# Side-chain swaps in a nanobody against a DNA ligase BRCT domain

The surface covered by the nanobody lay mainly along the C-terminal helix of the BRCT domain of Campylobacter curvus DNA ligase. It offered a leucine among long, charged side chains, with a tyrosine from another helix nearby.

Target sequence: ITQNAFSGKSVVITGTLSRPRDEIKAELEGYGAKVVGSVSKKTDFVLAGSNAGSKLQKAVELGVRVIDEGEFERLKLEI

Starting nanobody: QVQLVETGGGLVQAGGSLRLSCVASGGTSSIQLIGWFRQAPGKERDFVAGINWKYGSTYYQDSVKGRFTISRDNAKNTVYLQMNSLKPEDTAVYYCKALANDEYDPSIEIYVWGRGTLVTVSS

Co-folded model of the target and the binder:
């Protein structure tokens, strides 16, 4: 069984990314994540780009892990 | 398949600079990401810096931000790690790693490591 940081995780994408959002969404889904539209206590992490708005603030309020685009790319390389 | 060879390691005084090179060969159009990892004696292999092959975006471990710069030369299929303001704690074997797609079945992702290059930073 191949384990990675994304498998079985629920993820919200917010803010401006350096790569097309749909490409990043497809990669997350290919690693076994569910990309969802709203941040809740069940969200495993938020992938936040620049100028992230209310979804980032909601993640902070709920104590949901926040990663940036660089950490996303690093986690892929660490698999 | 993609192959990686690191060069440029050596002995350098604290505060000094060193530039590592990672030359990629074989199916290089299939590379998605290349990065540098390092392993100090008795420690796990730790991420240092990475670059997205297609988009050129870079990312760094916090402890090296501002001191290390990753870059690439597309014509030479080479990724560089410029290491400035070196500290004794930067002493490690530095490995290049790539995430690529298999040449025969592009739906398969593969990870490739180089053999490593030793960097020793003396006080």
């Amino acid at each position: 069984i191949t384990q990675n940081a994304f498998s079985g995780k629920s993820v919200v994408i917010t803010g401006t990314l350096s790569r097309p959002r749909d490409e990043i969404k497809a990669e997350l889904e290919g690693y076994g994540a569910k990309v969802v539209g709203s941040v809740s206590k069940k969200t495993d992490f938020v992938l936040a780009g620049s100028n992230a708005g209310s979804k980032l603030q909601k993640a902070v309020e709920l104590g949901v892990r926040v990663i940036d685009e660089g950490e996303f790319e690093r986690l892929k390389l660490e698999i | 398949q993609v192959q990686l060879v690191e060069t440029g390691g050596g002995l350098v005084q604290a505060g000094g600079s060193l530039r590592l090179s990672c030359v990629a060969s074989g199916g290089t159009s299939s590379i998605q990401l290349i990065g540098w990892f390092r392993q100090a004696p008795g420690k796990e292999r730790d991420f240092v810096a990475g670059i997205n092959w297609k988009y050129g975006s870079t990312y760094y471990q916090d402890s090296v931000k501002g001191r290390f710069t990753i870059s690439r030369d597309n014509a030479k299929n080479t990724v560089y790690l410029q290491m400035n303001s070196l500290k004794p704690e930067d002493t490690a074997v530095y490995y290049c790693k790539a995430l690529a797609n298999d040449e025969y079945d592009p739906s398969i992702e593969i990870y490739v490591w180089g053999r490593g290059t030793l960097v020793t930073v003396s006080s």

All structures and outcomes were computed, not measured, with each effect reflecting how a structure predictor rated the interface. Numbering is sequential along each chain and follows no antibody scheme.

At the start, the binder's Leu33, Phe37 and Lys97 gathered around target Leu77, while its Phe47 and Tyr59 lay against target Arg74. Each variant was compared with the template, meaning the best design up to that point.

## S30R

Swapping Ser30 in the binder's CDR1 for arginine gave an about equally good predicted binder. Neither side chain kept in contact with the target, which probably explains why the added length and charge mattered so little. The template kept serine.

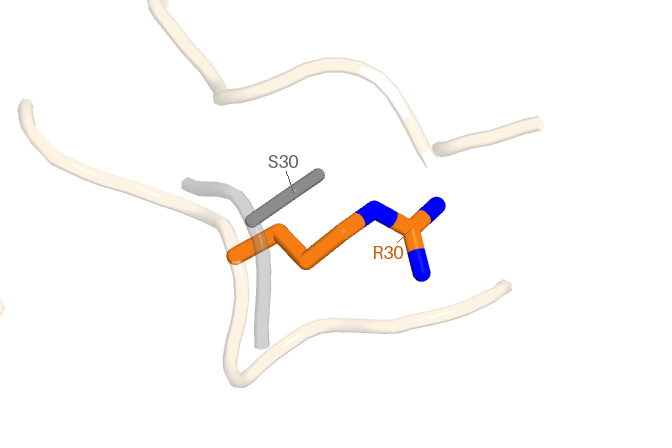
S30R, with the old side chain in gray and the new in orange; target residues, blue in close-ups, are too distant to appear here. In every panel, a dashed line is a polar contact in that particular model; the text follows the consensus of the predictions, so the two can differ.

## L99F

With phenylalanine replacing Leu99 in CDR3, the variant was a far poorer predicted binder. Leucine had only grazed target Tyr31, Lys76 and Leu77, yet the variant could not be placed reliably on the target. The space may have been the wrong shape for a rigid ring.

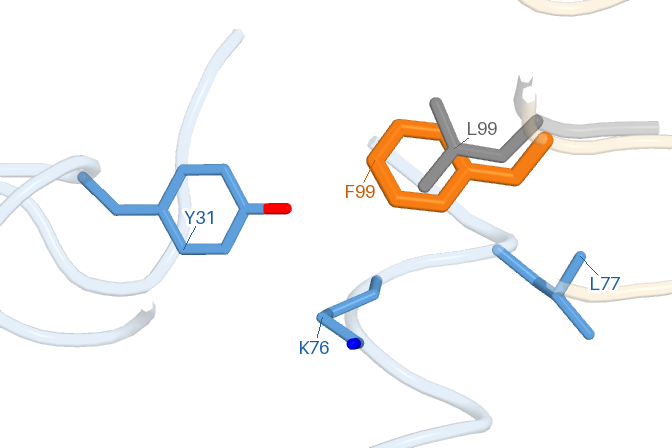
L99F beside target Tyr31, Lys76 and Leu77.

## E109Y

The CDR3 swap E109Y made a much poorer predicted binder. Glu109 had rested against target Tyr31 and hydrogen-bonded to it. A carboxylate is a good acceptor for a tyrosine hydroxyl, and losing that pairing may be why the modelled complex became uncertain.

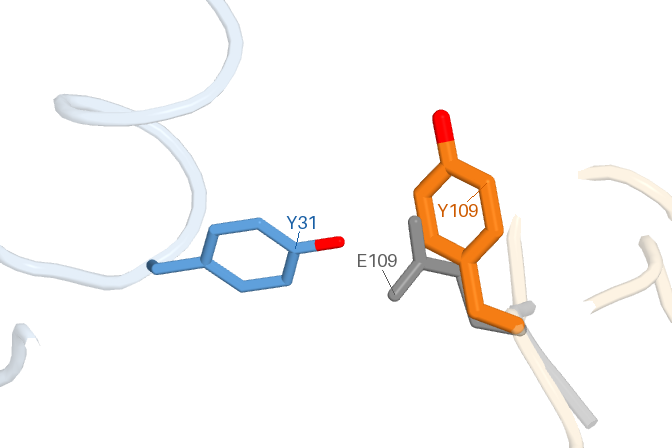
E109Y near target Tyr31, with the variant laid onto the template's pose.

## L33W

Tryptophan in place of CDR1 Leu33 produced a far poorer predicted binder. Leucine had nestled against target Glu73, Lys76 and Leu77, and no dependable arrangement emerged after the swap. The large indole plausibly held the binder away from the helix.

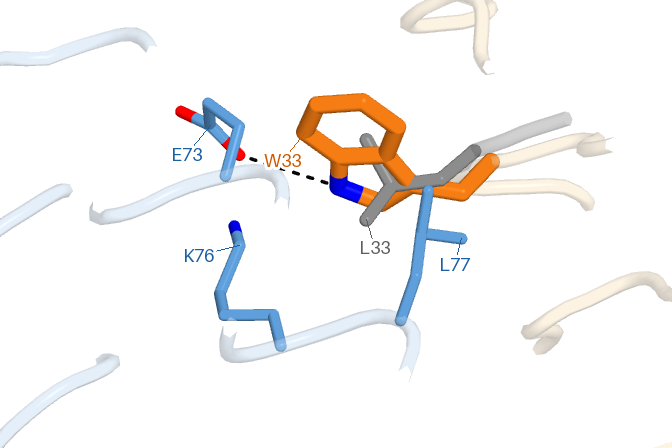
L33W with target Glu73, Lys76 and Leu77.

## N52M

The N52M variant, altered in CDR2, was a much poorer predicted binder. Asn52 had merely brushed target Arg19 and Glu73, so its contacts hardly explain why the docking became unreliable. A short polar amide perhaps suited those charged neighbours better than a longer, nonpolar methionine.

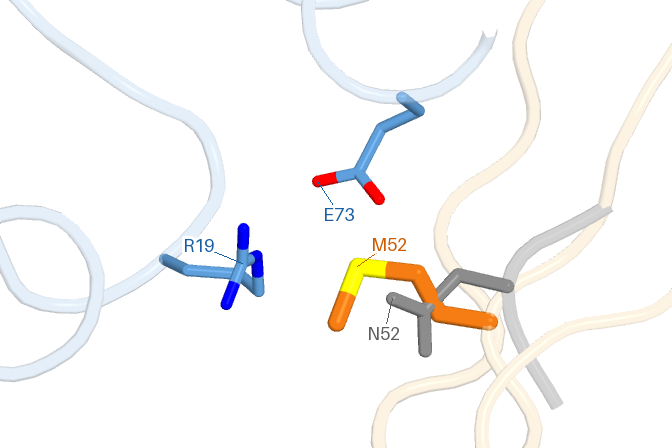
N52M near target Arg19 and Glu73.

## Y59H

Histidine at CDR2 position 59 left the predicted binder about as good as before. Tyr59 had lain against target Gly70, Glu73 and Arg74, and histidine exchanged Glu73 for Glu71. Elsewhere, binder Asn52 gained a hydrogen bond to target Glu73 and binder Leu99 settled against Lys76, while binder Lys97 lost its packing against Leu77. These shifts may have offset one another, and the swap was not kept.

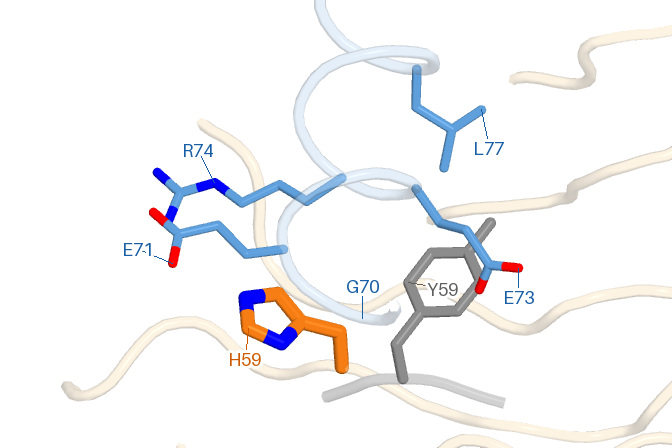
Y59H with target Gly70, Glu71, Glu73, Arg74 and Leu77.

## E109V

A far poorer predicted binder resulted when valine replaced the binder's Glu109. No clear binding mode remained. Valine's short hydrocarbon side chain cannot hydrogen-bond to target Tyr31, suggesting that this position needed polar chemistry and reach.

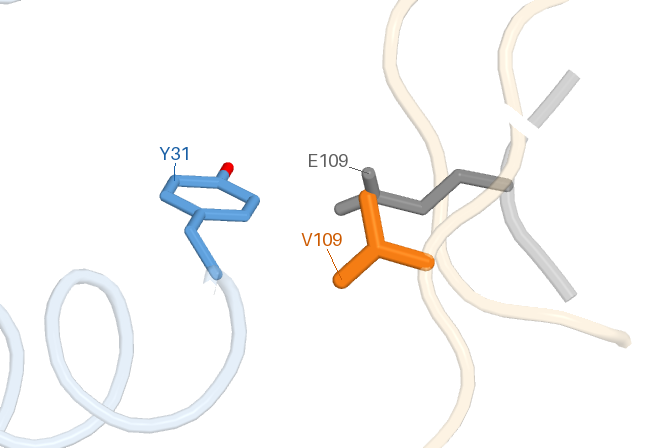
E109V beside target Tyr31.

## Y55V

Changing CDR2 Tyr55 to valine gave a better predicted binder. Tyrosine had leaned on target Arg19 and hydrogen-bonded to Glu23, whereas valine made no lasting contact. Meanwhile, binder Asn52 gained a hydrogen bond to target Glu73, and binder Leu99 came to rest on target Lys76.

Releasing an outlying contact may have let the nanobody sit better on the helix. However, those same gains had accompanied Y59H without benefit, so they are an incomplete explanation. Y55V was carried into the template.

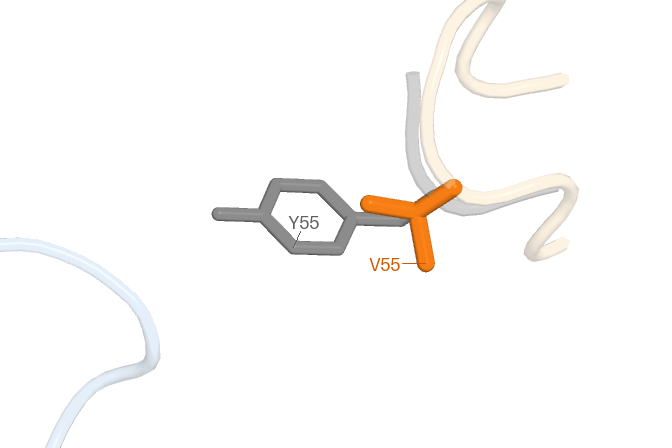
Y55V, with the old binder laid onto the new pose and no target residue near enough to draw.

## L99A

On the new template, L99A yielded a much poorer predicted binder. The binder's Leu99 had been pressing against target Lys76, whose long carbon chain offers a nonpolar surface. Alanine was probably too short to reach it, and the variant's placement was uncertain.

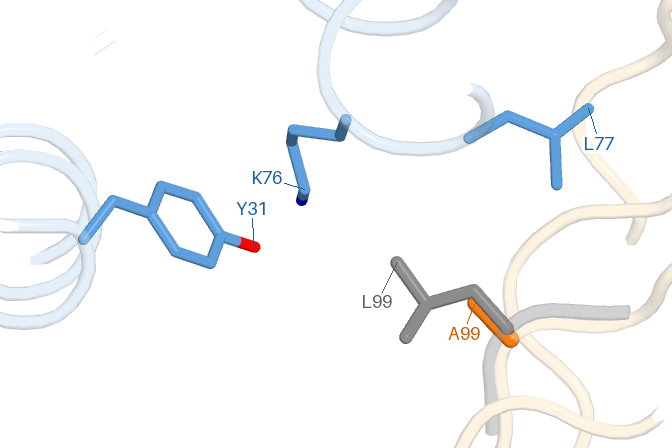
L99A laid onto the template's pose, with target Tyr31, Lys76 and Leu77.

## E109H

Histidine in place of Glu109 made the nanobody a far poorer predicted binder. Although histidine can form hydrogen bonds, no trustworthy complex emerged. Its mostly neutral ring apparently could not reproduce the charge or geometry that glutamate presented to target Tyr31.

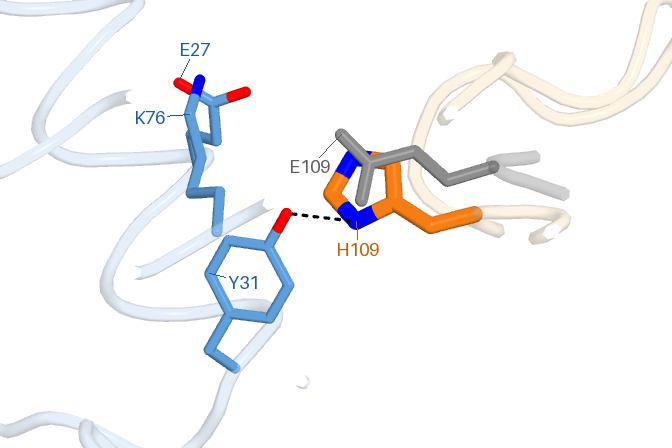
E109H with target Glu27, Tyr31 and Lys76.

## Y111N

The variant with asparagine for CDR3 Tyr111 was a much poorer predicted binder. Tyrosine had hydrogen-bonded to the backbone of target Lys76 while lying against Leu77 and Ile79. Asparagine can also donate a hydrogen bond, but probably fell short of that backbone, although the model was too uncertain to show this.

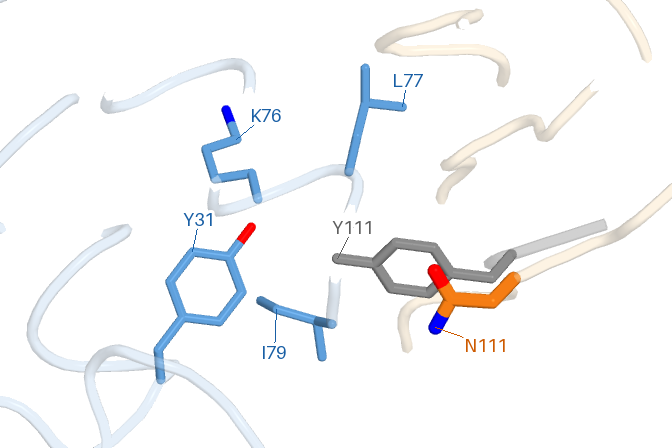
Y111N among target Tyr31, Lys76, Leu77 and Ile79.

## L99W

Enlarging the binder's Leu99 to tryptophan gave a far poorer predicted binder. Leucine's fit against target Lys76 gave way to an ill-defined complex. Since alanine and both aromatic residues had fared badly, the site seemed to need a medium-sized aliphatic side chain.

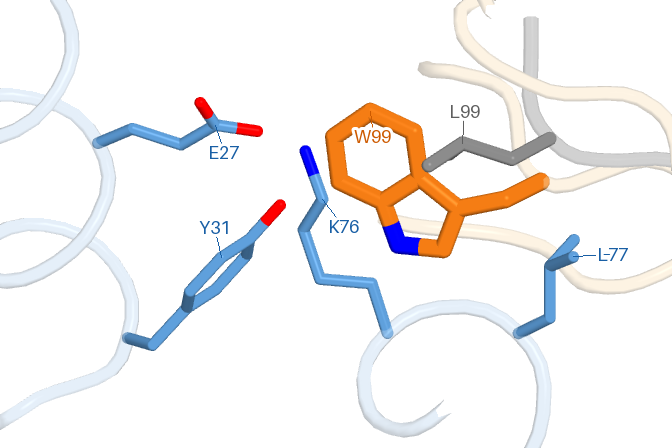
L99W with target Glu27, Tyr31, Lys76 and Leu77.

## Y111I

With isoleucine at position 111, the nanobody was a much poorer predicted binder. Its position on the target was left unresolved. Isoleucine offered a nonpolar surface for target Leu77 and Ile79, but no side-chain donor for the Lys76 backbone, so hydrophobicity alone appeared insufficient.

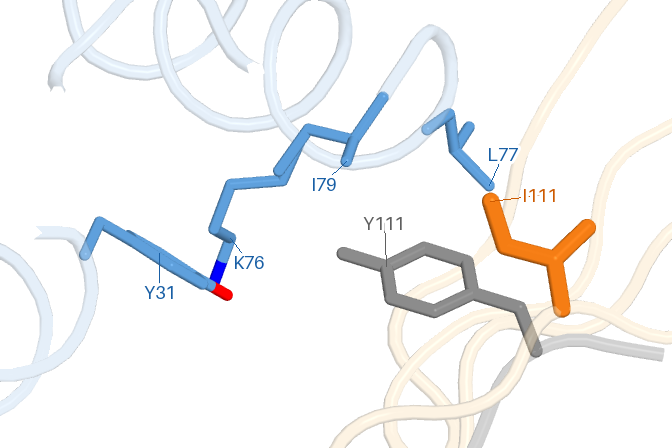
Y111I beside target Tyr31, Lys76, Leu77 and Ile79.

## L33Y

Tyrosine at the binder's position 33 made a far poorer predicted binder. Where leucine had fitted against target Glu73, Lys76 and Leu77, the variant found no convincing seat. As with tryptophan, an aromatic ring may have been too bulky for the middle of the interface.

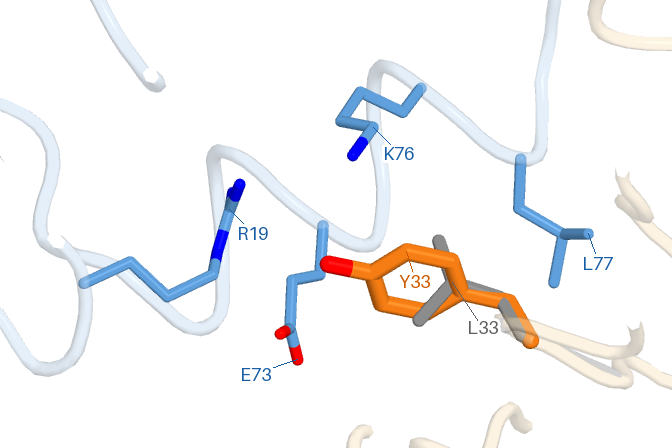
L33Y laid onto the template's pose, with target Arg19, Glu73, Lys76 and Leu77.

## Y59D

The Y59D variant was neither a clearly better nor a clearly poorer predicted binder. In this template, binder Tyr59 touched target Glu73 and Arg74. Aspartate stayed against Arg74 and formed a salt bridge with it, but lost the Glu73 contact. Exposed charge pairs often gain little over their interactions with water, which could explain the even result. The template was unchanged.

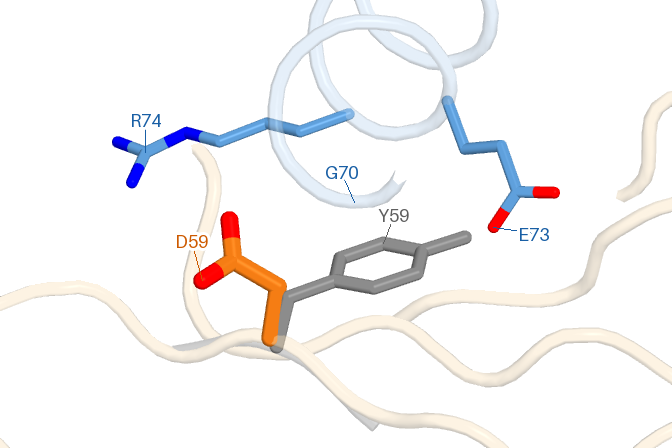
Y59D near target Gly70, Glu73 and Arg74.

## Y111D

Aspartate in place of the binder's Tyr111 produced a much poorer predicted binder. The complex could not be modelled with any assurance. Short and negatively charged, aspartate probably lacked both the reach and the donor needed for the backbone carbonyl of target Lys76.

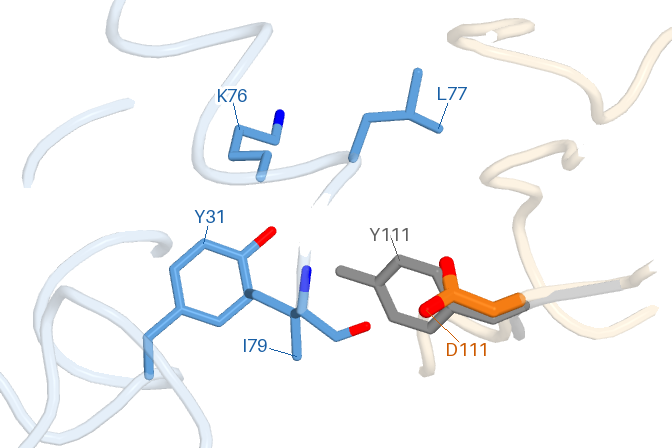
Y111D laid onto the template's pose, with target Tyr31, Lys76, Leu77 and Ile79.

## Y59I

A better predicted binder came from swapping Tyr59 for isoleucine. The new side chain kept contact with target Arg74 and traded Glu73 for Gly70 and Glu71, while binder Lys97 stopped packing against target Leu77.

Glycine leaves a shallow hollow on a helix, which a compact, branched hydrocarbon might fill well. Histidine had reached the same residues in the starting design without benefit, so the nature of the packing probably mattered more than the partners. Y59I joined Y55V in the template.

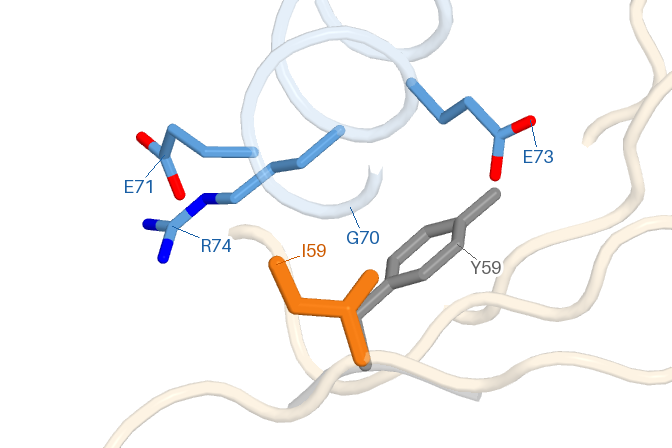
Y59I with target Gly70, Glu71, Glu73 and Arg74.

## Y111R

Arginine at position 111 made the nanobody a better predicted binder. It preserved the hydrogen bond to the backbone of target Lys76 and the contact with Ile79, though not the contact with Leu77. Binder Lys97 regained its packing against target Leu77, and binder Leu33 lost touch with Lys76.

Like tyrosine, and unlike asparagine, isoleucine or aspartate, arginine carries a donor far from its own backbone. That reach probably preserved the bond, and its positive charge may have suited the carbonyls exposed at the helix's C-terminal end. Y111R was carried forward.

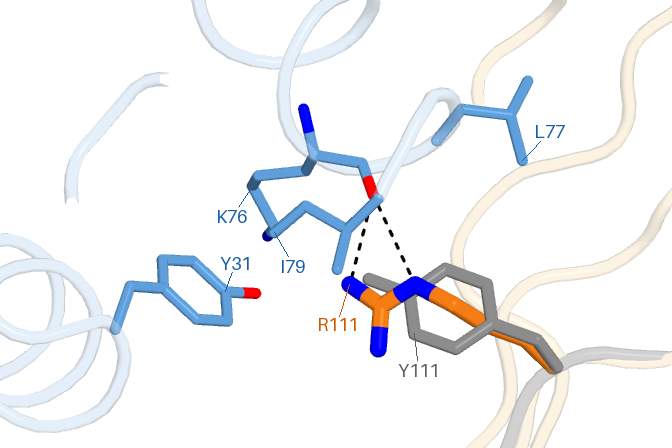
Y111R among target Tyr31, Lys76, Leu77 and Ile79.

## L33Y on the updated template

Repeated with Ile59 and Arg111 present, L33Y gave a poorer predicted binder. This time the contacts were interpretable: binder Tyr33 lay against target Glu73 and hydrogen-bonded to it, but lost leucine's contact with Leu77. The new polar bond apparently did not repay the lost hydrophobic fit, and the template kept leucine.

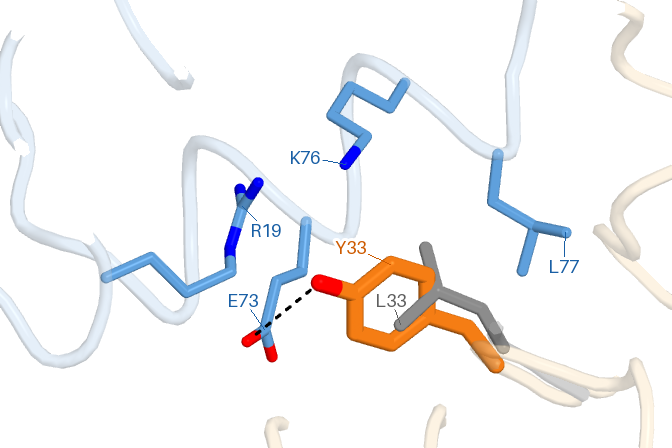
L33Y beside target Arg19, Glu73, Lys76 and Leu77.

## Y55V, Y59I and Y111R together

The best design overall carried Y55V, Y59I and Y111R, and was a far better predicted binder than the starting nanobody, with a confidently modelled interface.

Final sequence: QVQLVETGGGLVQAGGSLRLSCVASGGTSSIQLIGWFRQAPGKERDFVAGINWKVGSTIYQDSVKGRFTISRDNAKNTVYLQMNSLKPEDTAVYYCKALANDEYDPSIEIRVWGRGTLVTVSS

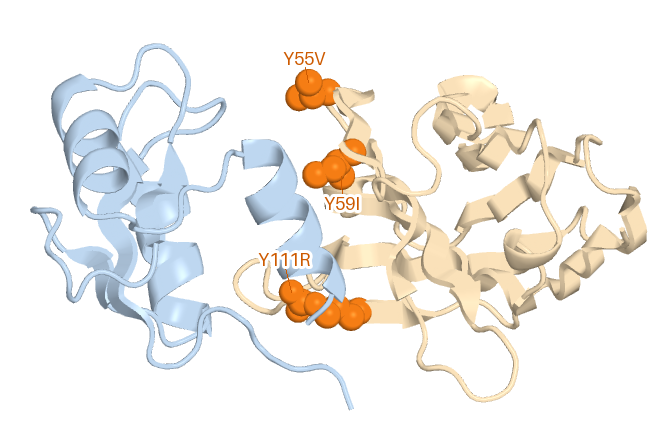
The whole final complex, with the target in pale blue, the binder in pale orange and the side chains from Y55V, Y59I and Y111R as orange spheres.

## What this target wanted from a binder

The predictions favored a close nonpolar fit along the target's terminal helix. Binder Leu33 covered target Glu73 and Leu77, binder Leu99 met Lys76, and binder Ile59 lay over Gly70, Glu71 and Arg74. Framework Phe37 and Phe47 extended this cover to target Glu78, although neither was varied.

Around that core, they favored well-placed hydrogen bonds: glutamate at binder position 109 for target Tyr31, asparagine at 52 for target Glu73, and a long donor at 111, preferably arginine, for the target's Lys76 backbone. In the final model, binder Gln32 also bonded to target Lys76, and binder Lys97 to the backbone of target Leu77 and Ile79, but their importance went untested.

The predictions disfavored aromatic bulk at binder positions 33 and 99, alanine at 99, methionine at 52, shorter side chains at 111 and every replacement tried at 109. They were indifferent to arginine at 30 and to a salt bridge from 59. At 55, they preferred a small valine that stayed clear of the target to a tyrosine that touched it.